Mutations in a helical minibinder designed against bacterial RecX

The starting design was a 63-residue minibinder whose two helices lay against the bacterial regulatory protein RecX. Structures and outcomes here were all computed, so each verdict reflects a predicted interface and no measured affinity.

Target sequence: MKIIELPKNLNGSNQNTPSGPSNFLQNDKDLENANSVSRRFISYRPRSEAELRIRLLKIFSHEVVSESVAQMYREGLLNDQRFAQMWVDSRQQSRPKSRKSIKQELLSKGISGHLAEKAISQLSDIDSAILCANKKARSLSRLGKDDFYKKLEGYLRRRGFSFSISRTVISEAWDLNQASSQNTADAINL

Starting binder sequence: MSLSQEELRRLFDALLEERRAVMEELREAMGDDDADEDEIEDLINELKEIADDLYDIAAAMRR

This is the structural model for those sequences.
């Protein structure tokens, strides 16, 4: 539907007429339109309840929005707990970040603090930081210790990891880099 | 629960900060010698999504 302005263009119904059958028919039509918008919006990707409400409030009344949200819940198209878990899983697969950073992303989508904490509860910052550091360290193998530490510290900080976690992970990554260099030197002594 | 003007502003501000963070990740990914095209495309798409969300929130705040 290219135009969703029928609710805004109801100037002809600007009569102070009490609620009646024509009001119910208009609300039913608005709800049908809202449900169509809702299903299309969700079809592109999973959405939080807040995301859907915000999208619908551009066009529809608060009453219509709440009814469409309720309908999407009944159809199984909205579930903030499922949304939060899918979000966390996607981050683990593509761009691991700290628990704090992922929680902030969930909060920015309108997920409650309780559900956000539940969704991140099984993440390990030390494990996630190790994955990040190992990936980045491959491009840093030629650096001296100071530059190696500086670059990895910035990299891990931008992904939300604490100083103490970062320090531990960088120290281990450096030790592995040194052990690799020693093994290469030993192999050359054939 | 309904979204108050205060909550809409909070979400807007949080998304602005997320946008800044994603832009930093994109700059970093584009500067790597081993640029990962899939990662760069994912970051660009995320920026487009944030822009759409910011627009929707701003429109909702004017209601």
């Amino acid at each position: 539907m290219k135009i969703i302005e029928l609710p805004k263009n109801l100037n002809g119904s600007n009569q102070n007429t009490p609620s009646g059958p024509s009001n119910f028919l208009q609300n039913d039509k608005d709800l049908e339109n809202a449900n169509s918008v809702s299903r299309r919006f969700i079809s592109y990707r999973p959405r939080s309840e807040a995301e859907l409400r915000i999208r619908l409030l551009k066009i529809f009344s608060h009453e219509v929005v709440s009814e469409s949200v309720a309908q999407m819940y009944r159809e199984g198209l909205l579930n903030d707990q499922r949304f939060a878990q899918m979000w966390v899983d996607s981050r683990q697969q593509s761009r691991p970040k700290s628990r704090k950073s992922i929680k902030q992303e969930l909060l920015s989508k309108g997920i409650s603090g309780h559900l956000a904490e539940k969704a991140i509860s099984q993440l390990s910052d030390i494990d996630s930081a190790i994955l990040c550091a190992n990936k980045k360290a491959r491009s840093l193998s030629r650096l001296g210790k100071d530059d190696f530490y500086k670059k990895l510290e910035g990299y891990l900080r931008r992904r939300g990891f604490s100083f103490s976690i970062s320090r531990t992970v960088i120290s281990e990554a450096w030790d592995l880099n040194q052990a690799s260099s020693q093994n290469t030197a030993d192999a050359i002594n054939l | 629960m309904s979204l108050s003007q205060e909550e809409l502003r909070r979400l807007f501000d949080a998304l602005l900060e997320e946008r800044r963070a994603v832009m930093e990740e994109l700059r970093e990914a584009m500067g790597d010698d081993d640029a990962d095209e899939d990662e760069i495309e994912d970051l660009i798409n995320e920026l487009k999504e944030i822009a759409d969300d910011l627009y929707d929130i701003a429109a909702a705040m004017r209601r």

Binder Leu3, Leu8, Ile57 and Ala60 covered a nonpolar patch formed by target Ile54 and Leu57, while Leu11, Ala14 and Leu15 of the first helix surrounded target Ser108. Acidic binder side chains paired with basic target residues, including Lys58, Arg95, Lys136 and Arg158. Each design was made by mutating the best binder so far, called the parent.

Changing leucine 3 to arginine and leucine 15 to phenylalanine was computed to be strongly negative for binding. In the parent, Leu3 rested against target Arg53 and Ile54, and Leu15 against target Ser108. Added charge or bulk may have disrupted this packing, but the variant could not be placed reliably on the target.

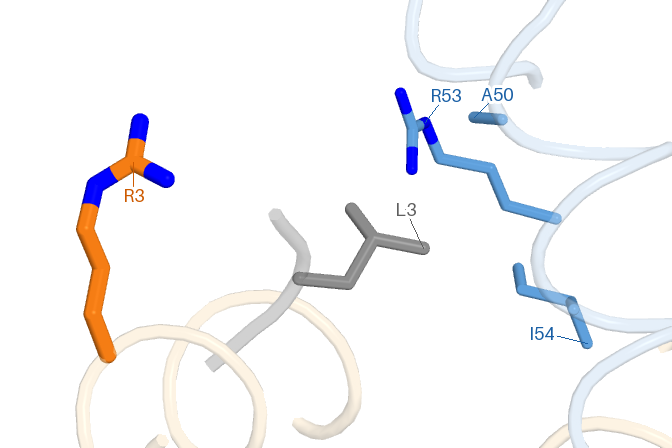
Leucine 3 to arginine, overlaid on the parent's pose, with the old side chain gray, the new one orange and target Ala50, Arg53 and Ile54 blue. Dashes in these pictures mark polar contacts in a single prediction; the text follows the consensus of the predictions, so the two can differ.

With leucine 8 changed to tyrosine and glutamate 28 to alanine, the binder was predicted to bind far less strongly. Tyr8 gave up packing on target Ile54 and only grazed Leu57. Ala28 still touched target Arg158 but could not form glutamate's salt bridge. Either loss could have been responsible.

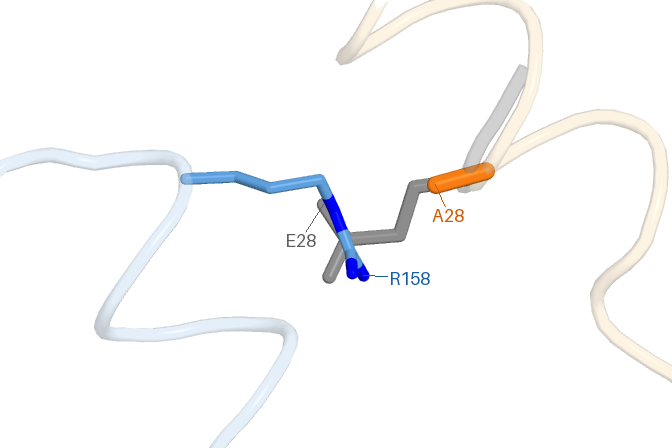
Glutamate 28 to alanine beside target Arg158, with the parent overlaid on the new pose.

In the variant changing serine 2 to aspartate and alanine 60 to valine, modelled recognition of the target was better. Asp2 formed a salt bridge with target Arg53, where serine had no stable partner. Val60 extended alanine's contact with target Leu57 to Ile54 and Lys58, suggesting that its branched side chain filled the patch more fully. Both mutations were carried forward.

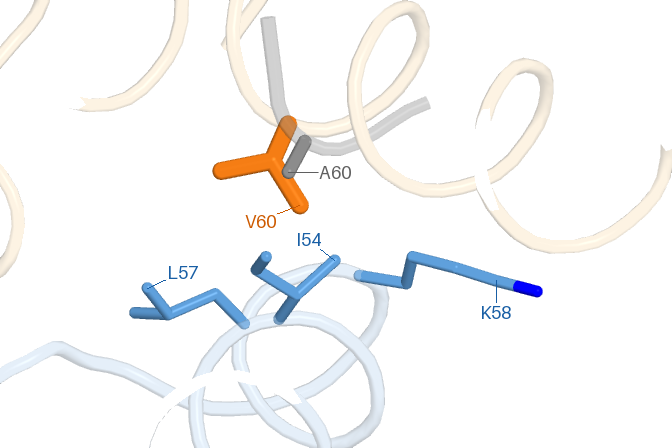
Alanine 60 to valine, with target Ile54, Leu57 and Lys58.

For glutamate 49 to aspartate with aspartate 56 to asparagine, binding was expected to be weaker than the parent's. The shorter Asp49 lost a salt bridge to target Arg45. Neutral Asn56 traded salt bridges to target Arg55 and Lys58 for a hydrogen bond to Lys58. The costs of these losses could not be separated.

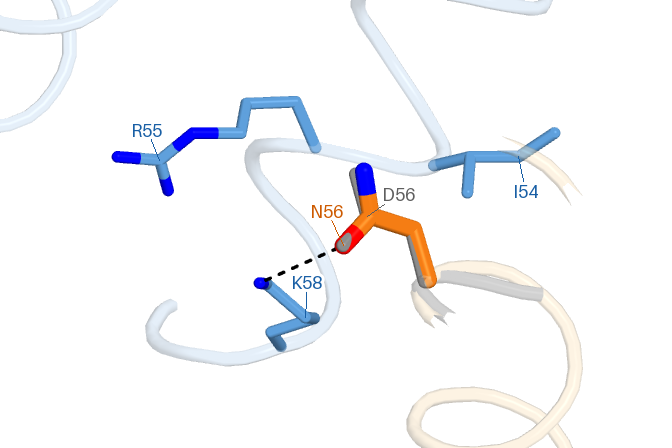
Aspartate 56 to asparagine, with target Ile54, Arg55 and Lys58.

Changing methionine 1 to glutamate and aspartate 2 to serine had little effect on computed binding. Residue 1 kept its backbone hydrogen bond to target Arg53, while Ser2 lost the salt bridge there. That bridge seemed dispensable, although the charge of Glu1 may have compensated. The parent was retained.

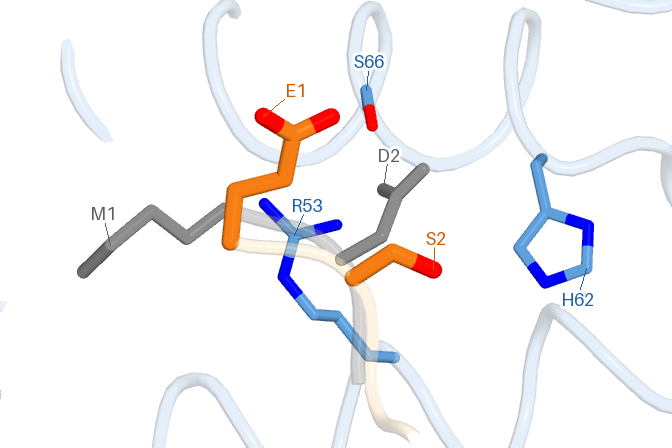
Methionine 1 to glutamate and aspartate 2 to serine, with target Arg53, His62 and Ser66.

Mutating aspartate 32 to tyrosine and valine 60 to tyrosine was predicted to make the binder hold far less strongly. Tyr32 replaced a salt bridge to target Lys136 with glancing contacts. Tyr60 kept target Leu57 and hydrogen-bonded to His62 but left Ile54 and Lys58. Binder Leu3 and Leu8 also lost target Ile54, suggesting that the added bulk disturbed the nonpolar cluster.

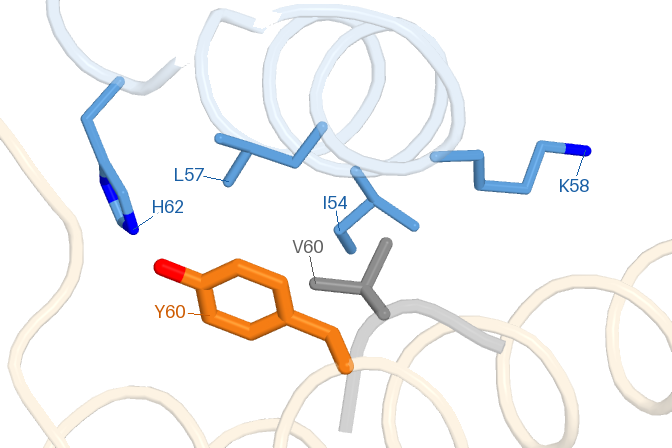
Valine 60 to tyrosine, with target Ile54, Leu57, Lys58 and His62.

In the design changing glutamate 24 to arginine and arginine 63 to tyrosine, predicted recognition was poorer. Glu24 had only brushed target Arg158, whereas Arg63 had hydrogen-bonded to the backbone of target Leu57 and Phe60. Neither replacement made a lasting contact. Arginine probably suited the carbonyls exposed at the end of that target helix.

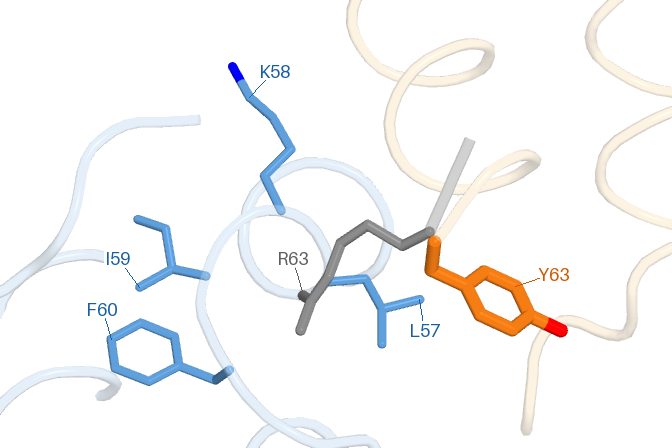
Arginine 63 to tyrosine, with target Leu57, Lys58, Ile59 and Phe60.

For aspartate 56 to glutamine with isoleucine 57 to arginine, expected binding was far weaker than the parent's. Gln56 hydrogen-bonded to target Lys58 but lost aspartate's salt bridges. Arg57 still touched target Ile54 and reached the backbone of Ser108, while binder Leu15 and Arg63 lost contacts. A long, charged side chain may have fitted poorly among nonpolar neighbours.

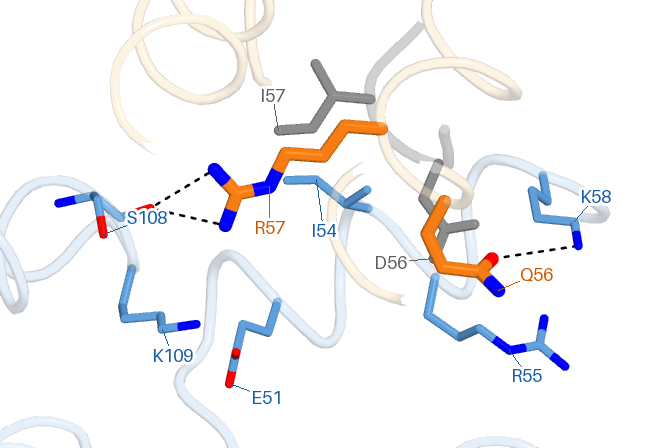
Aspartate 56 to glutamine and isoleucine 57 to arginine, with target Ile54, Arg55, Lys58 and Ser108.

Alanine 14 to leucine was computed to be positive for binding. Alanine had touched only target Ser108, whereas leucine also reached Leu107, probably burying more nonpolar surface. The gain belonged to this lone mutation, which was carried forward.

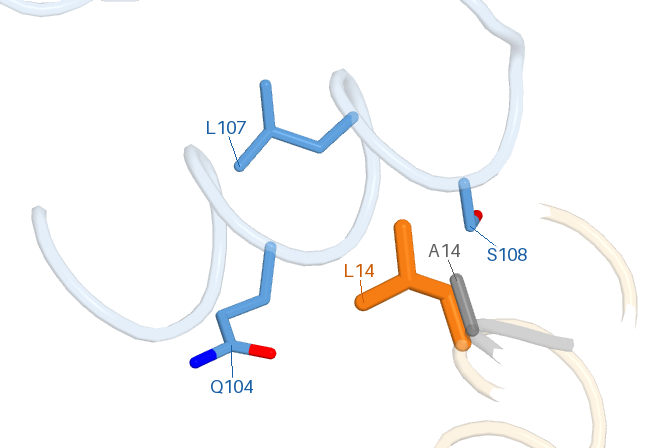
Alanine 14 to leucine, with target Gln104, Leu107 and Ser108.

With glutamate 25 changed to asparagine and glutamate 49 to aspartate, the binder was predicted to bind more strongly. Residue 25 exchanged salt bridges with target Arg95 and Lys97 for packing on Arg158 and a hydrogen bond to its backbone. Asp49 lost bridges to target Arg45 and Arg47. Binder Ala29, Asp36 and Glu39 gained contacts with target Arg158, Lys136 and Tyr155, respectively, while binder Asp32 and Glu46 lost earlier bridges. The benefit may have come from this wider rearrangement. This design became the parent.

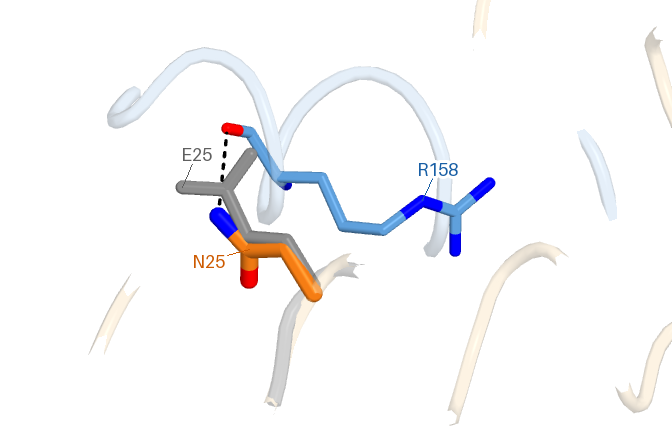
Glutamate 25 to asparagine beside target Arg158, with the earlier binder overlaid on the new pose.

In the glutamate 39 to isoleucine variant, modelled recognition was poorer. Isoleucine kept target Tyr155 and added packing on Arg95 and Arg159, but lost the salt bridge to Arg158. Binder Asp36 also parted from target Lys136. Although new bridges formed elsewhere, this basic region appeared to prefer an acid at position 39.

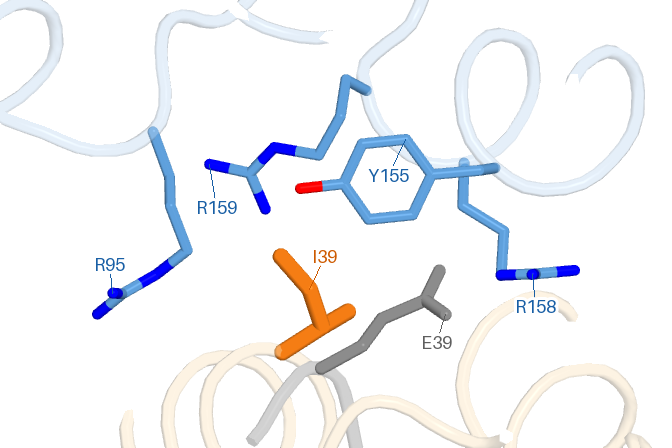
Glutamate 39 to isoleucine, with target Arg95, Tyr155, Arg158 and Arg159.

For leucine 43 to tyrosine with glutamate 46 to glutamine, expected binding was on par with the parent's. Tyr43 skimmed target Arg158, where leucine had no stable contact. Gln46 removed both an attraction to target Lys97 and a likely repulsion from Glu105, effects that may have cancelled. Neither mutation was kept.

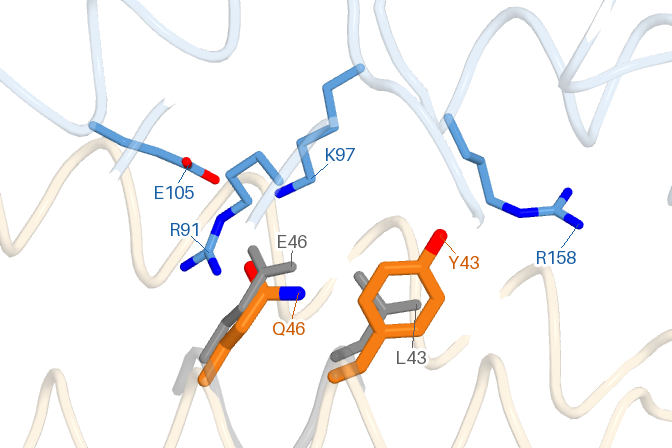
Leucine 43 to tyrosine and glutamate 46 to glutamine, with target Arg91, Lys97, Glu105 and Arg158.

Changing asparagine 25 to aspartate and arginine 63 to histidine was strongly negative for computed binding. Asp25 stayed against target Arg158 but lost the hydrogen bond to its backbone, perhaps because aspartate lacks asparagine's donor group. The shorter His63 lost arginine's hold on target Leu57, Lys58 and Phe60. Either mutation, or both, could explain the decline.

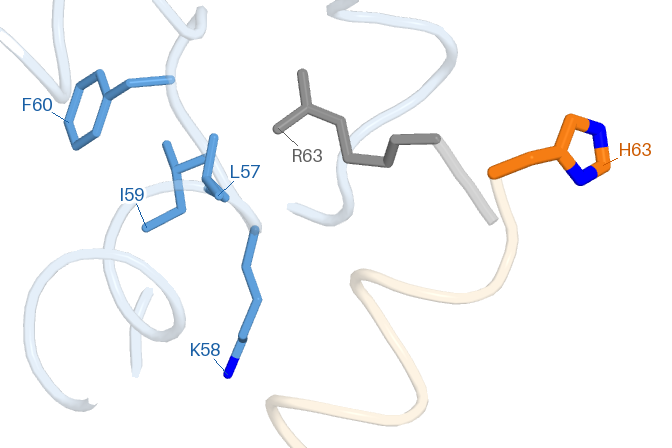
Arginine 63 to histidine, with target Leu57, Lys58, Ile59 and Phe60.

With methionine 1 changed to glycine and glutamate 28 to aspartate, the binder was predicted to bind about as strongly. Gly1 lost the backbone hydrogen bond to target Arg53. Asp28 preserved the salt bridges to target Arg157 and Arg158, suggesting that charge mattered more than length there. The parent was unchanged.

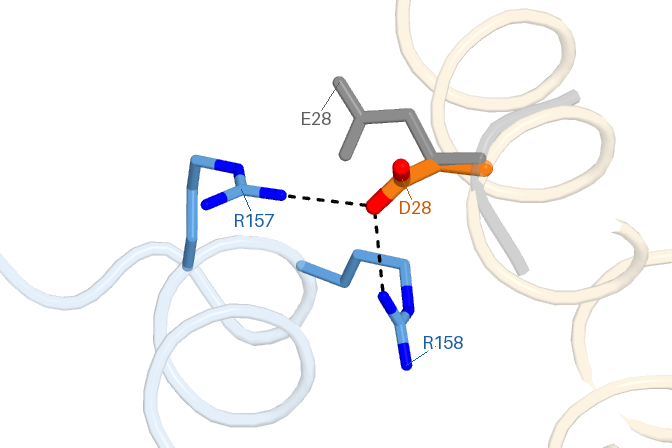
Glutamate 28 to aspartate, with target Arg157 and Arg158.

In the aspartate 42 to glutamate variant, predicted recognition was intact. The longer acid kept the salt bridge to target Arg95 and also reached Arg159. Exposed bridges compete with water, which may explain the lack of gain. The mutation was not adopted.

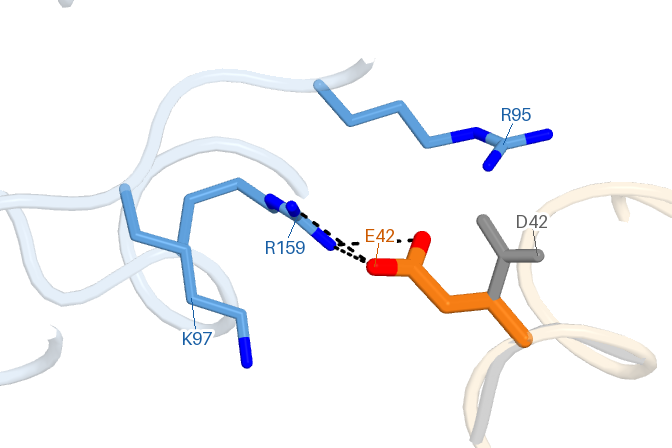
Aspartate 42 to glutamate, with target Arg95, Lys97 and Arg159.

For serine 4 to threonine with glutamate 18 to glutamine, binding was expected to roughly match the parent's. Neither residue at position 4 engaged the target steadily. Gln18 kept the hydrogen bond to target Ser108 and removed a like charge near Glu105, without evident benefit. The parent was retained.

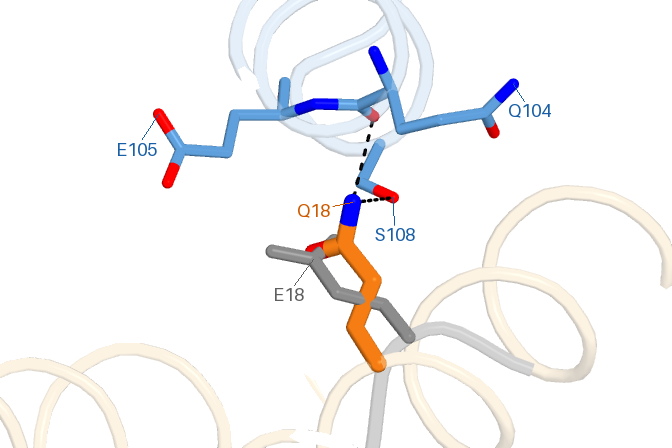
Glutamate 18 to glutamine, with target Gln104, Glu105 and Ser108.

Changing methionine 1 to aspartate and aspartate 56 to tyrosine was flat for computed binding. Asp1 preserved the backbone hydrogen bond to target Arg53. Tyr56 lay against target Arg55 and Lys58 in place of the salt bridges, and binder Tyr55 also met target Lys58. Aromatic packing may have compensated for the lost charge. Neither mutation was kept.

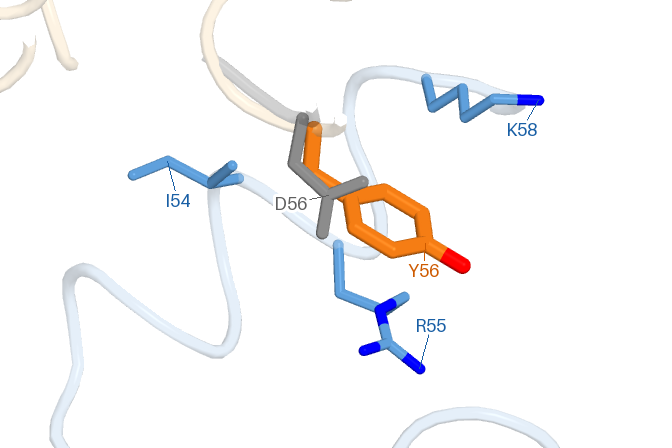
Aspartate 56 to tyrosine, with target Ile54, Arg55 and Lys58.

With glutamate 18 changed to glutamine alone, the binder was predicted to bind about as strongly as the parent. Gln18 retained the hydrogen bond to target Ser108 and added another to the backbone of Gln104. These contacts did not explain the absence of a gain, and the mutation was not adopted.

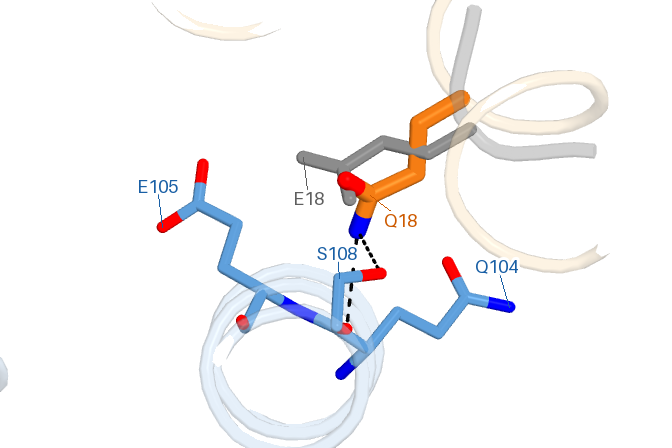
Glutamate 18 to glutamine, beside target Gln104, Glu105 and Ser108.

The best design combined serine 2 to aspartate, alanine 14 to leucine, glutamate 25 to asparagine, glutamate 49 to aspartate and alanine 60 to valine. Its interface was modelled with confidence, and its predicted binding was far better than the starting design's.

Final binder sequence: MDLSQEELRRLFDLLLEERRAVMENLREAMGDDDADEDEIEDLINELKDIADDLYDIAAVMRR

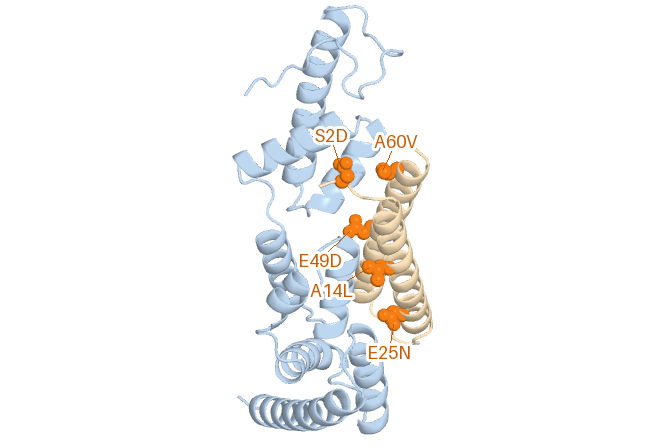
The final complex, with the target pale blue, the binder pale orange and side chains that differ from the start as orange spheres.

Overall, the predictions favored aliphatic side chains at binder positions 3, 8, 57 and 60 around target Ile54, and leucine at 14 against target Leu107 and Ser108. They also favored hydrogen bonds to the target backbone from Asn25 and Arg63, and acids at 28 and 39 facing target Arg158. Of these preferences, only those at 14 and 39 were isolated by single mutations. Position 56 accommodated aspartate or tyrosine, 18 glutamate or glutamine, and 28 and 42 either acid.

The predictions argued against isoleucine at 39 and, on the evidence of paired mutations, against arginine or aromatic rings in the aliphatic cluster, amides at 56 and replacement of Arg63. An extra salt bridge or hydrogen bond did not by itself ensure stronger predicted binding.